A leucine on one helix of the target, a conjugal transfer protein from Gammaproteobacteria, lay at the heart of the site, where greasy side chains from both helices of a 67-residue minibinder converged. All structures and outcomes here were computed from a model, and none was verified by measurement.

Target sequence: MNKTVIAAALLCAFAAIPAQAEGQNADPDDPCAMFLCMAGKLNGGNPAECDPMYKNFMSIKKKNKHGFLPDHTADARKGKLNECPSADGGIVDKIISKFGRLKG

Starting binder: SLEEIKKTIEGQITSMMRLLFKVSQMARRAKSSREKRKLKRLAKELIETFQGLMFAIQEVEEMIAAQ

Structure prediction before any mutation:
């Protein structure tokens, strides 16, 4: 990774932060909100605004008559995250690798 | 130090997440289609920046592990 690109990204993010309205009323079913929250969780970011998204992500489960299906669950969760057009496939894969098969 | 750089990126990740929530809320509440499209475009650019921060912190973590 080029350090110049990292520095430019950091400066741009810093300059764009408003001190205004609270981050409430995000739609917990929004695939991009879910992606954002799960991606942040990979690196220990856990703002309270994400609690509904964590809950909804974990509520996606596949089962059959024999019980919980971890691989089908991971596929369903991946499908939901991929509904966000901007989500990077590599980051989605890391989210699913860590969280996609968890029963909760 | 690499640990200080990592902590800086973690803070920026959290700040970017909160900004994206705000921009997304503004896009849902926008009354004109033109303003809604502008806010969705901004959200897309911010998501791309957020993903750059994810890649950057992963590189820093790898550098720390290689020490």
């Amino acid at each position: 990774m080029n350090k110049t690109v990292i520095a430019a990204a950091l400066l741009c993010a810093f300059a764009a932060i408003p001190a205004q309205a609270e981050g409430q009323n995000a739609d917990p079913d929004d695939p991009c909100a879910m992606f954002l929250c799960m991606a942040g969780k990979l690196n220990g970011g856990n703002p309270a605004e994400c609690d509904p998204m964590y809950k909804n992500f974990m509520s996606i489960k596949k089962k059959n008559k024999h019980g919980f299906l971890p691989d089908h669950t991971a596929d369903a969760r991946k499908g939901k995250l991929n509904e966000c057009p901007s989500a990077d496939g590599g980051i989605v894969d890391k989210i699913i690798s860590k969280f996609g098969r968890l029963k909760g | 130090s690499l640990e200080e750089i990592k902590k800086t990126i973690e803070g920026q990740i959290t700040s970017m997440m909160r900004l994206l929530f705000k921009v997304s809320q503004m896009a849902r509440r926008a009354k004109s289609s033109r303003e809604k499209r502008k806010l969705k475009r901004l959200a897309k650019e911010l998501i791309e920046t957020f993903q750059g921060l994810m890649f950057a912190i992963q590189e820093v973590e790898e550098m720390i592990a290689a020490q």

That leucine, target Leu36, met Met17, Leu20 and Phe21 from the binder's first helix and Phe50 from its second. Each step mutated the parent sequence, meaning the best binder so far, and only predicted improvements were carried forward.

## Step 1: I47L

Ile47, on the binder's second helix, rested against target Ser86. The I47L change increased predicted affinity and was kept. The binder shifted, and Leu47 reached target Phe35 as well as Ser86. Moving the branch point away from the backbone probably helped the side chain reach the aromatic ring.

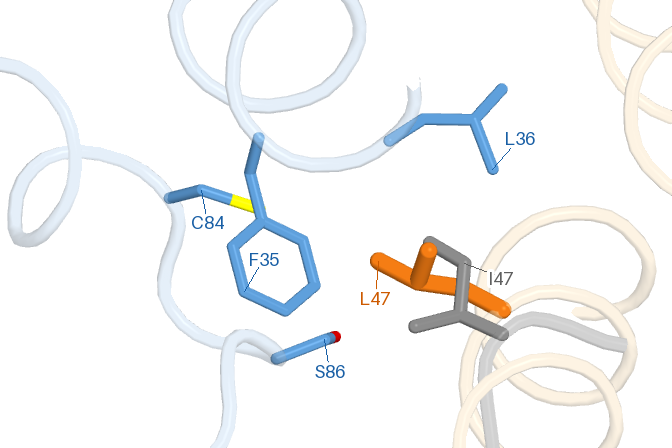
I47L, with the old side chain gray, the new one orange, and target Phe35, Leu36, Cys84 and Ser86 blue. In every panel, a dashed line is a polar contact in that particular model; some don't hold up in repeat predictions, and the text doesn't count them.

## Step 2: R28N, M54A, M63Y

Binder Arg28 hydrogen-bonded to the backbone of target Asn25, Met54 lay against target Ala39 and Ile91, and Met63 grazed target Asn2. With R28N, M54A and M63Y applied, predicted binding went down sharply. In the shifted pose, Asn28 and Tyr63 had no lasting partners, and Ala54 only brushed target Asn43. Losing both a hydrogen bond and hydrophobic bulk probably outweighed contacts gained elsewhere, though no single mutation could be blamed.

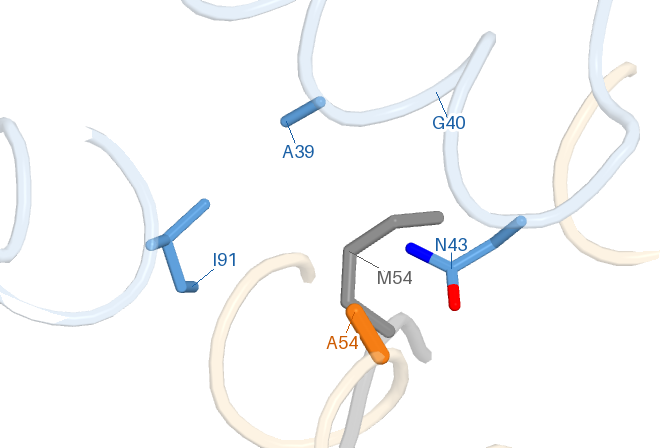
M54A beside target Ala39, Asn43 and Ile91.

## Step 3: E59Q

Glu59, on the binder's second helix, touched target Asn2. With E59Q, the parent sequence was matched in predicted binding. Gln59 held no steady contact, which suggested that the Asn2 interaction mattered little.

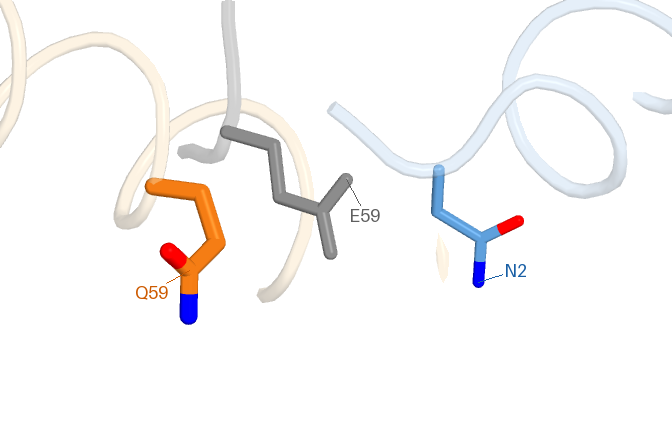
E59Q with target Asn2.

## Step 4: F21L

Phe21, on the binder's first helix, sat among target Ala26, Cys37, Glu49, Cys50 and Met53. The F21L change raised computed affinity and entered the parent sequence. The pose moved, placing Leu21 against target Leu36, Cys37 and Glu49, while binder Arg18 gained target Pro47 and binder Arg28 gained target Asp27. A smaller hydrophobic group may have let the helix settle more snugly.

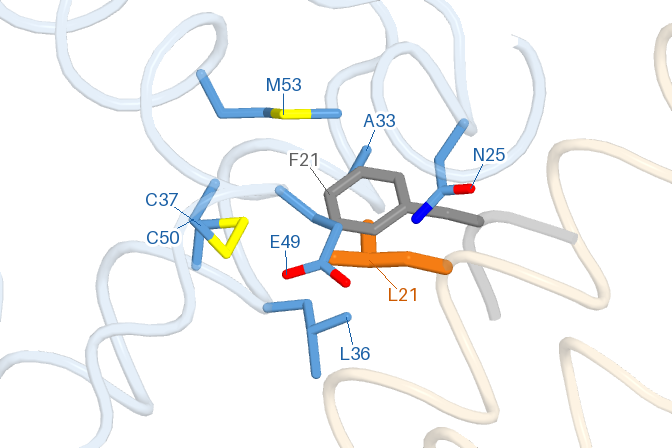
F21L among target Leu36, Cys37, Glu49, Cys50 and Met53.

## Step 5: Q25G

One turn along, binder Gln25 leaned on Asn25 in a target loop. When Q25G was applied, modelled binding went up, and the mutation was retained. Gly25 only skimmed target Asn25 and Ala26, so added contacts did not explain the gain; perhaps the long side chain had crowded the loop.

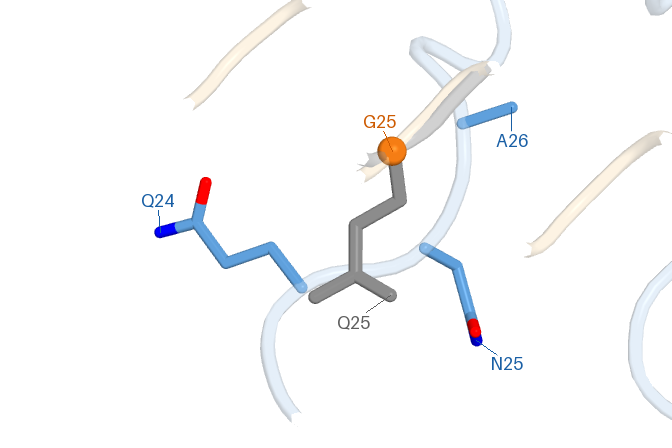
Q25G near target Gln24, Asn25 and Ala26, with the old binder laid onto the new pose.

## Step 6: R29G, M54V, I57H

Binder Arg29 grazed target Ala21 and Gln24. On the second helix, Met54 contacted target Ala39, Leu42, Asn43 and Ile91, and Ile57 also met Asn43. With R29G, M54V and I57H, the parent sequence was outperformed in predicted binding, and all three were adopted.

His57 hydrogen-bonded to target Asn43, Val54 kept Asn43 and Ile91, and Gly29 brushed Gln24. Elsewhere, binder Glu10 and Gln58 settled against target Gly44 and Lys94 respectively, while binder Gln51 lost its packing against target Asp88. Giving the asparagine a polar partner plausibly helped, but the credit belonged to the group.

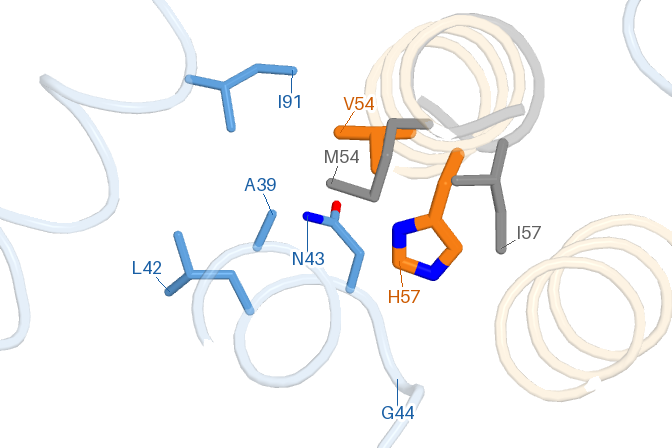
M54V and I57H beside target Ala39, Leu42, Asn43 and Ile91.

## Step 7: Q58Y

Binder Gln58 lay along target Lys94 and hydrogen-bonded to it. The Q58Y change did not appreciably alter predicted affinity. Tyr58 kept the packing without the bond, perhaps because a bond to a flexible lysine was worth little in competition with water.

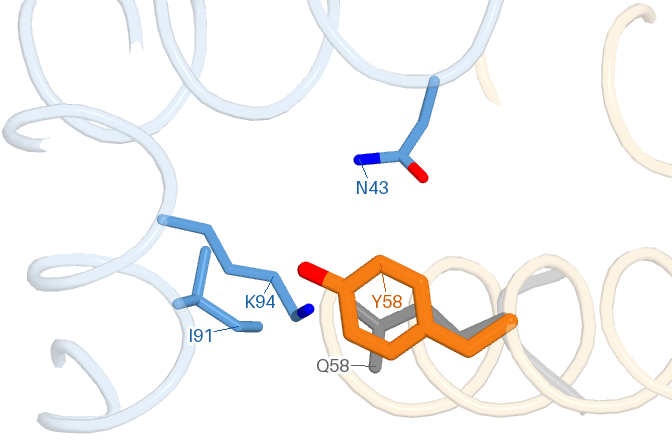
Q58Y with target Asn43, Ile91 and Lys94.

## Step 8: L20W

Binder Leu20 touched the target's central Leu36. With L20W applied, computed binding stayed flat. Trp20 additionally covered target Cys32 and Ala33, while binder Gln58 lost its hydrogen bond to target Lys94. Leucine apparently supplied enough hydrophobic surface already.

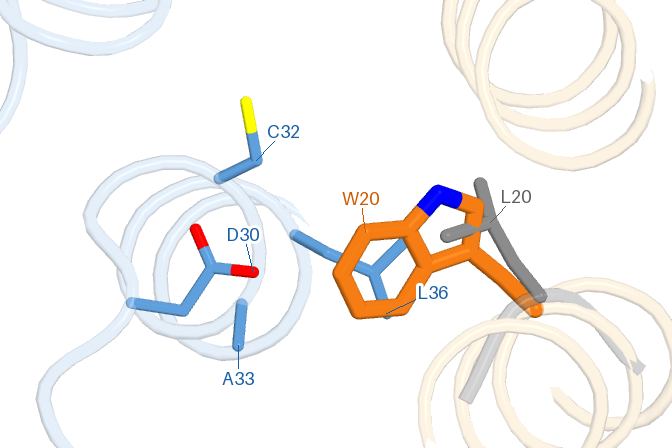
L20W beside target Cys32, Ala33 and Leu36.

## Step 9: I13K, R28E, Q58R

Binder Ile13 lightly touched target Gly40, Asn43 and Gly45. Binder Arg28 bonded to the backbone of target Asn25 and lay against Asp27, while binder Gln58 bonded to target Lys94. After I13K, R28E and Q58R, the parent sequence remained by far the better predicted binder.

Lys13 gained a hydrogen bond to target Asn43, but Glu28 lost the backbone bond and sat near the target's negative Asp27, and Arg58 approached its positive Lys94. Packing was lost elsewhere too. Repulsion between like charges was a likely cause, although the mutations were not separated.

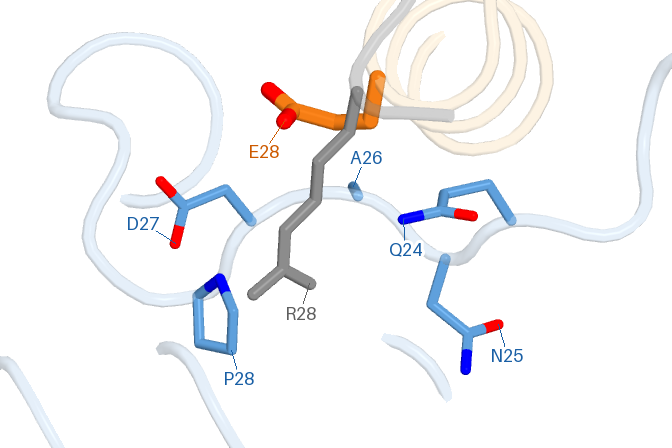
R28E near target Gln24, Asn25 and Asp27.

## Step 10: V54I

Binder Val54 rested on target Asn43 and Ile91. The V54I change left expected affinity about the same. Ile54 kept both partners, while binder Phe50 lost target Gly40. The extra carbon seemed to fit without finding anything new.

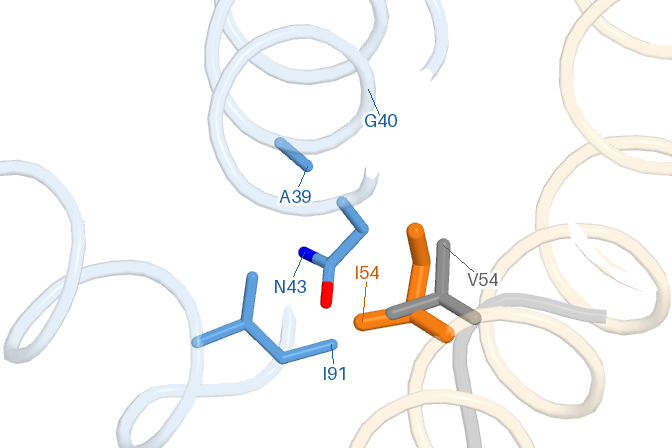
V54I with target Gly40, Asn43 and Ile91.

## Step 11: M17Q

Binder Met17 stretched across target Leu36, Cys37, Gly40, Gly45 and Pro47. When M17Q was applied, predicted binding held level. Gln17 kept much of that packing and hydrogen-bonded to the backbone of target Leu36 and Gly45. Those bonds may have offset the cost of burying an amide and of contacts lost elsewhere.

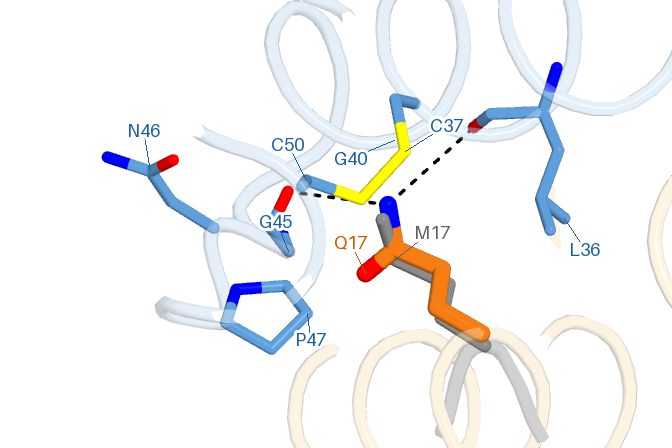
M17Q among target Leu36, Gly40, Gly45 and Pro47.

## Step 12: T14M

Binder Thr14 skirted the target loop from Gly44 to Pro47. With T14M, the parent sequence was equalled in modelled binding. Met14 lay against target Asn46 and Pro47, but binder Arg18 lost its packing with target Glu49, possibly an even trade.

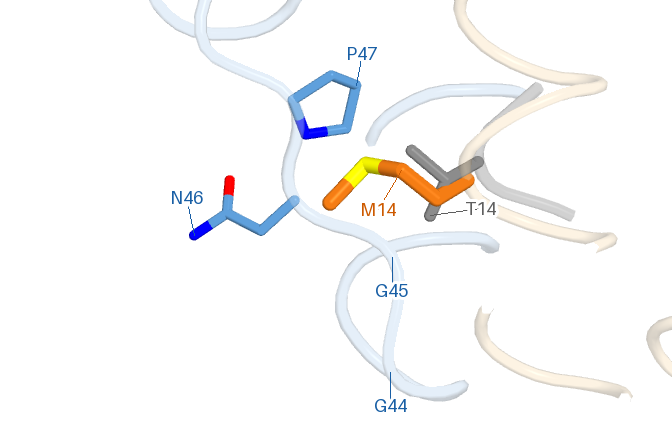
T14M beside target Gly44, Gly45, Asn46 and Pro47.

## Step 13: T14K, M17Q, G25A

Along the binder's first helix, Thr14 brushed the same loop, Met17 covered the patch around target Leu36 and Pro47, and Gly25 grazed target Gln24 through Ala26. Together, T14K, M17Q and G25A left predicted affinity essentially unaltered. Lys14 met target Gly45, Gln17 repeated its backbone bonds, and Ala25 contacted target Gln24 and Asn25. Alanine was apparently small enough for position 25, at least in this combination.

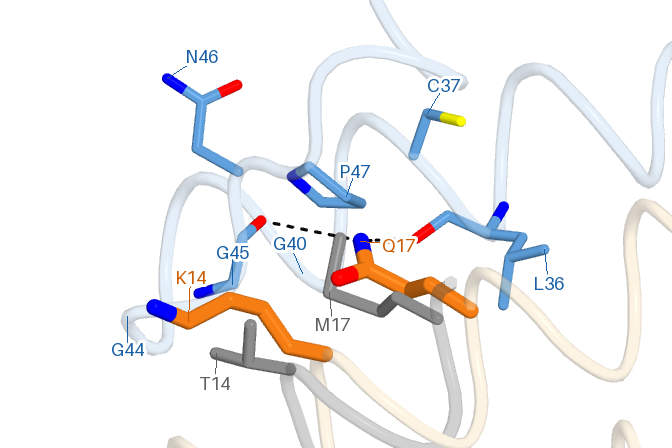
M17Q and T14K with target Leu36, Gly45 and Pro47.

## Step 14: Q12L

Binder Gln12 made glancing contact with target Ala9 and Leu10. With Q12L applied, computed binding stayed flat. Leu12 found no regular partner, so its hydrophobic surface presumably went unused.

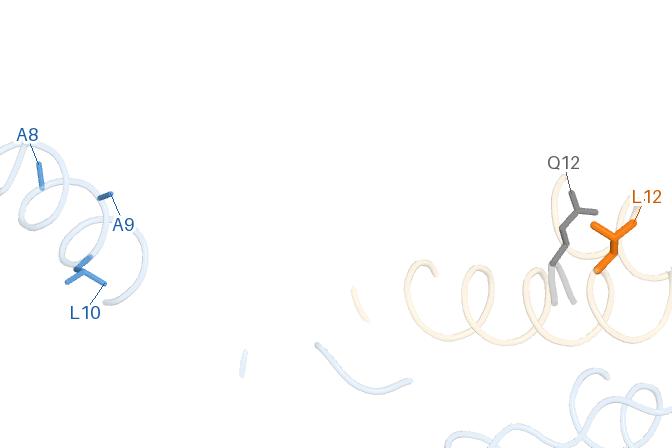
Q12L near target Ala8, Ala9 and Leu10.

## Step 15: I9V, F55H, A56L

Binder Ile9 had no stable contact, Phe55 rested on target Asp88 and Ile91, and Ala56 grazed target Ile6. With I9V, F55H and A56L, the parent sequence was matched in predicted binding. His55 retained target Ile91, while Val9 and Leu56 engaged nothing consistently. A smaller ring seemed sufficient at position 55.

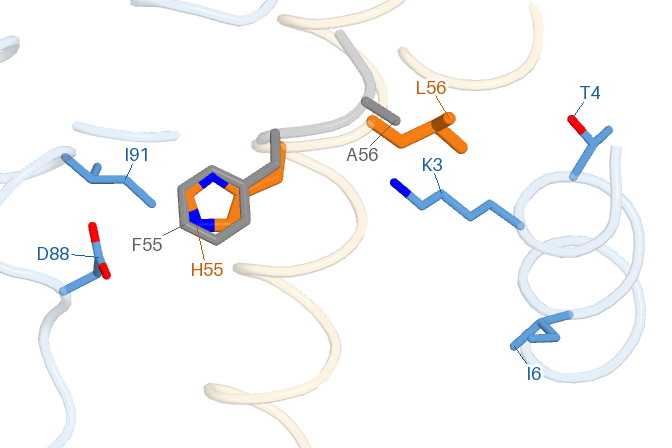
F55H and A56L with target Ile6, Asp88 and Ile91.

## Step 16: I9Y

Ile9, early in the binder's first helix, lacked a steady target partner. The I9Y change made no real difference to modelled affinity. Even tyrosine only brushed target Thr4, suggesting a peripheral position.

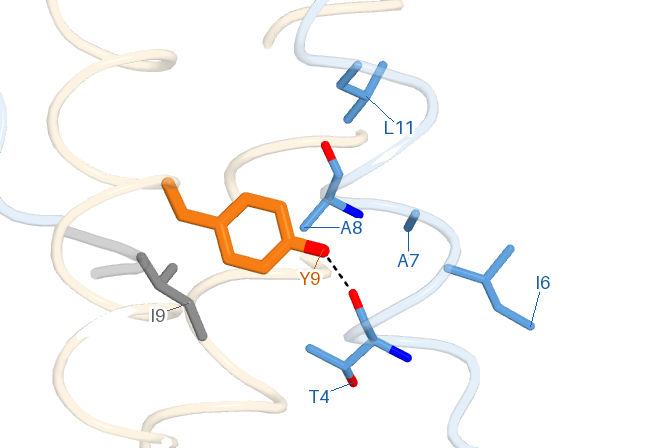
I9Y near target Thr4, Ile6 and Leu11.

## Step 17: G29R

Binder Gly29 lightly touched target Gln24. When G29R restored the original residue, predicted binding stayed level. Arg29 merely grazed target Gly23 and Asn25. The gain in step 6 therefore probably came from M54V, I57H or both.

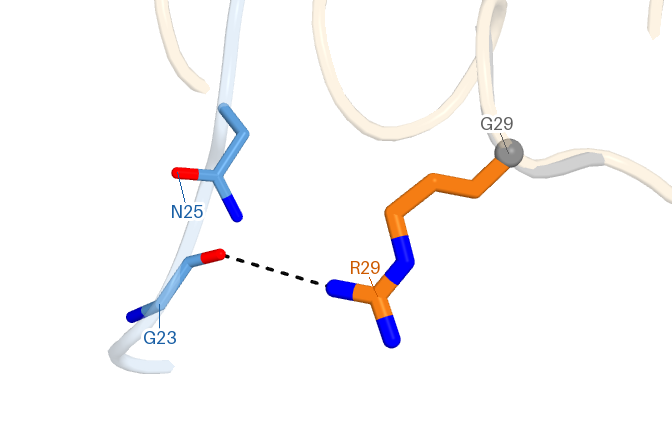
G29R near target Gly23 and Asn25, with the old binder laid onto the new pose.

## Step 18: L47M

Binder Leu47 now nestled against target Cys32, Phe35 and Leu36. With L47M, the parent sequence was equalled in computed binding. Met47 gave up Leu36 but kept the others, consistent with Phe35 being the partner worth reaching.

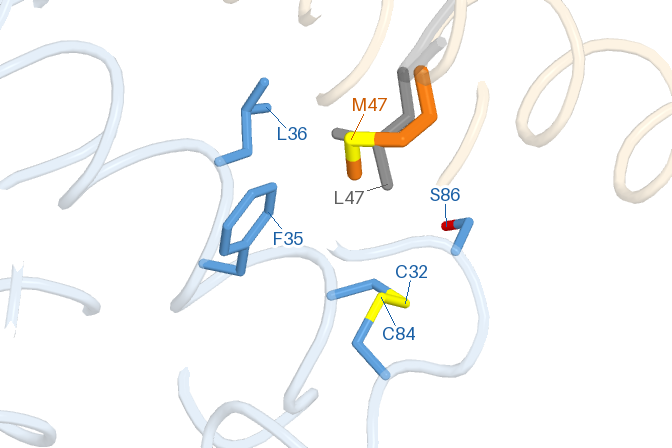
L47M beside target Cys32, Phe35 and Leu36.

## Step 19: F55W

Binder Phe55 lay over target Asp88 and Ile91. The F55W change left predicted affinity much as it was. Trp55 contacted target Gly90, Ile91 and Lys94, while binder Gln58 lost its hydrogen bond. Every ring tried here kept Ile91, which may have been enough.

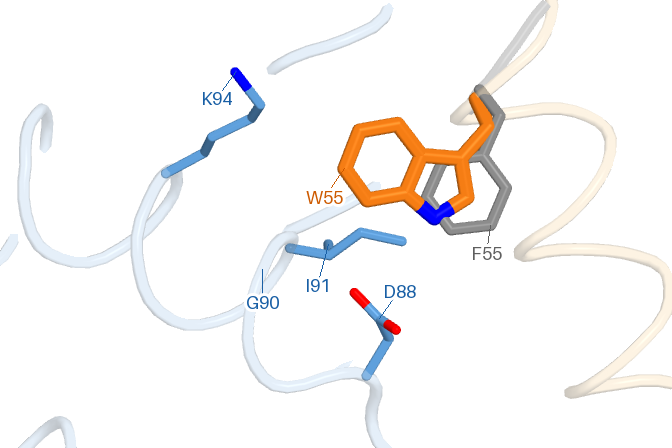
F55W with target Asp88, Gly90, Ile91 and Lys94.

## What the target wanted

The best design came from step 6. It carried I47L, F21L, Q25G, R29G, M54V and I57H, and was predicted to bind far better than the start, with a confidently modelled interface.

Final binder: SLEEIKKTIEGQITSMMRLLLKVSGMARGAKSSREKRKLKRLAKELLETFQGLVFAHQEVEEMIAAQ

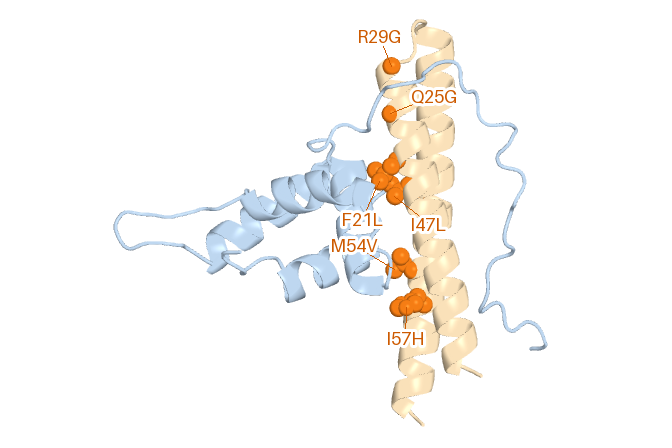
The final complex, with the target pale blue, the binder pale orange and side chains that differ from the start as orange spheres.

The predictions favored a hydrophobic core around target Phe35 and Leu36, supplied by binder positions 17, 20, 21, 47 and 50. Leucine surpassed phenylalanine at 21, and leucine or methionine suited 47. Position 20 also accepted tryptophan, and 17 accepted a glutamine that bonded to the target backbone. Position 25 did best with little or no side chain.

Near target Asn43 and Ile91, the favored binder combined valine or isoleucine at 54 with histidine at 57, and tolerated several rings at 55. Polar contacts framed the core: binder Arg28 bonded to the backbone of target Asn25, binder Gln51 to the backbone of target Ser86 and Asp88, and binder Arg18 formed a salt bridge with target Glu49, although positions 18 and 51 were never varied.

Extra bulk at the rim brought no predicted benefit. Both large setbacks removed binder Arg28, once alongside alanine at 54 and once with like charges facing target Asp27 and Lys94. Those effects were never isolated, so the predictions favored keeping the arginine, keeping position 54 filled, and avoiding like charges across the interface.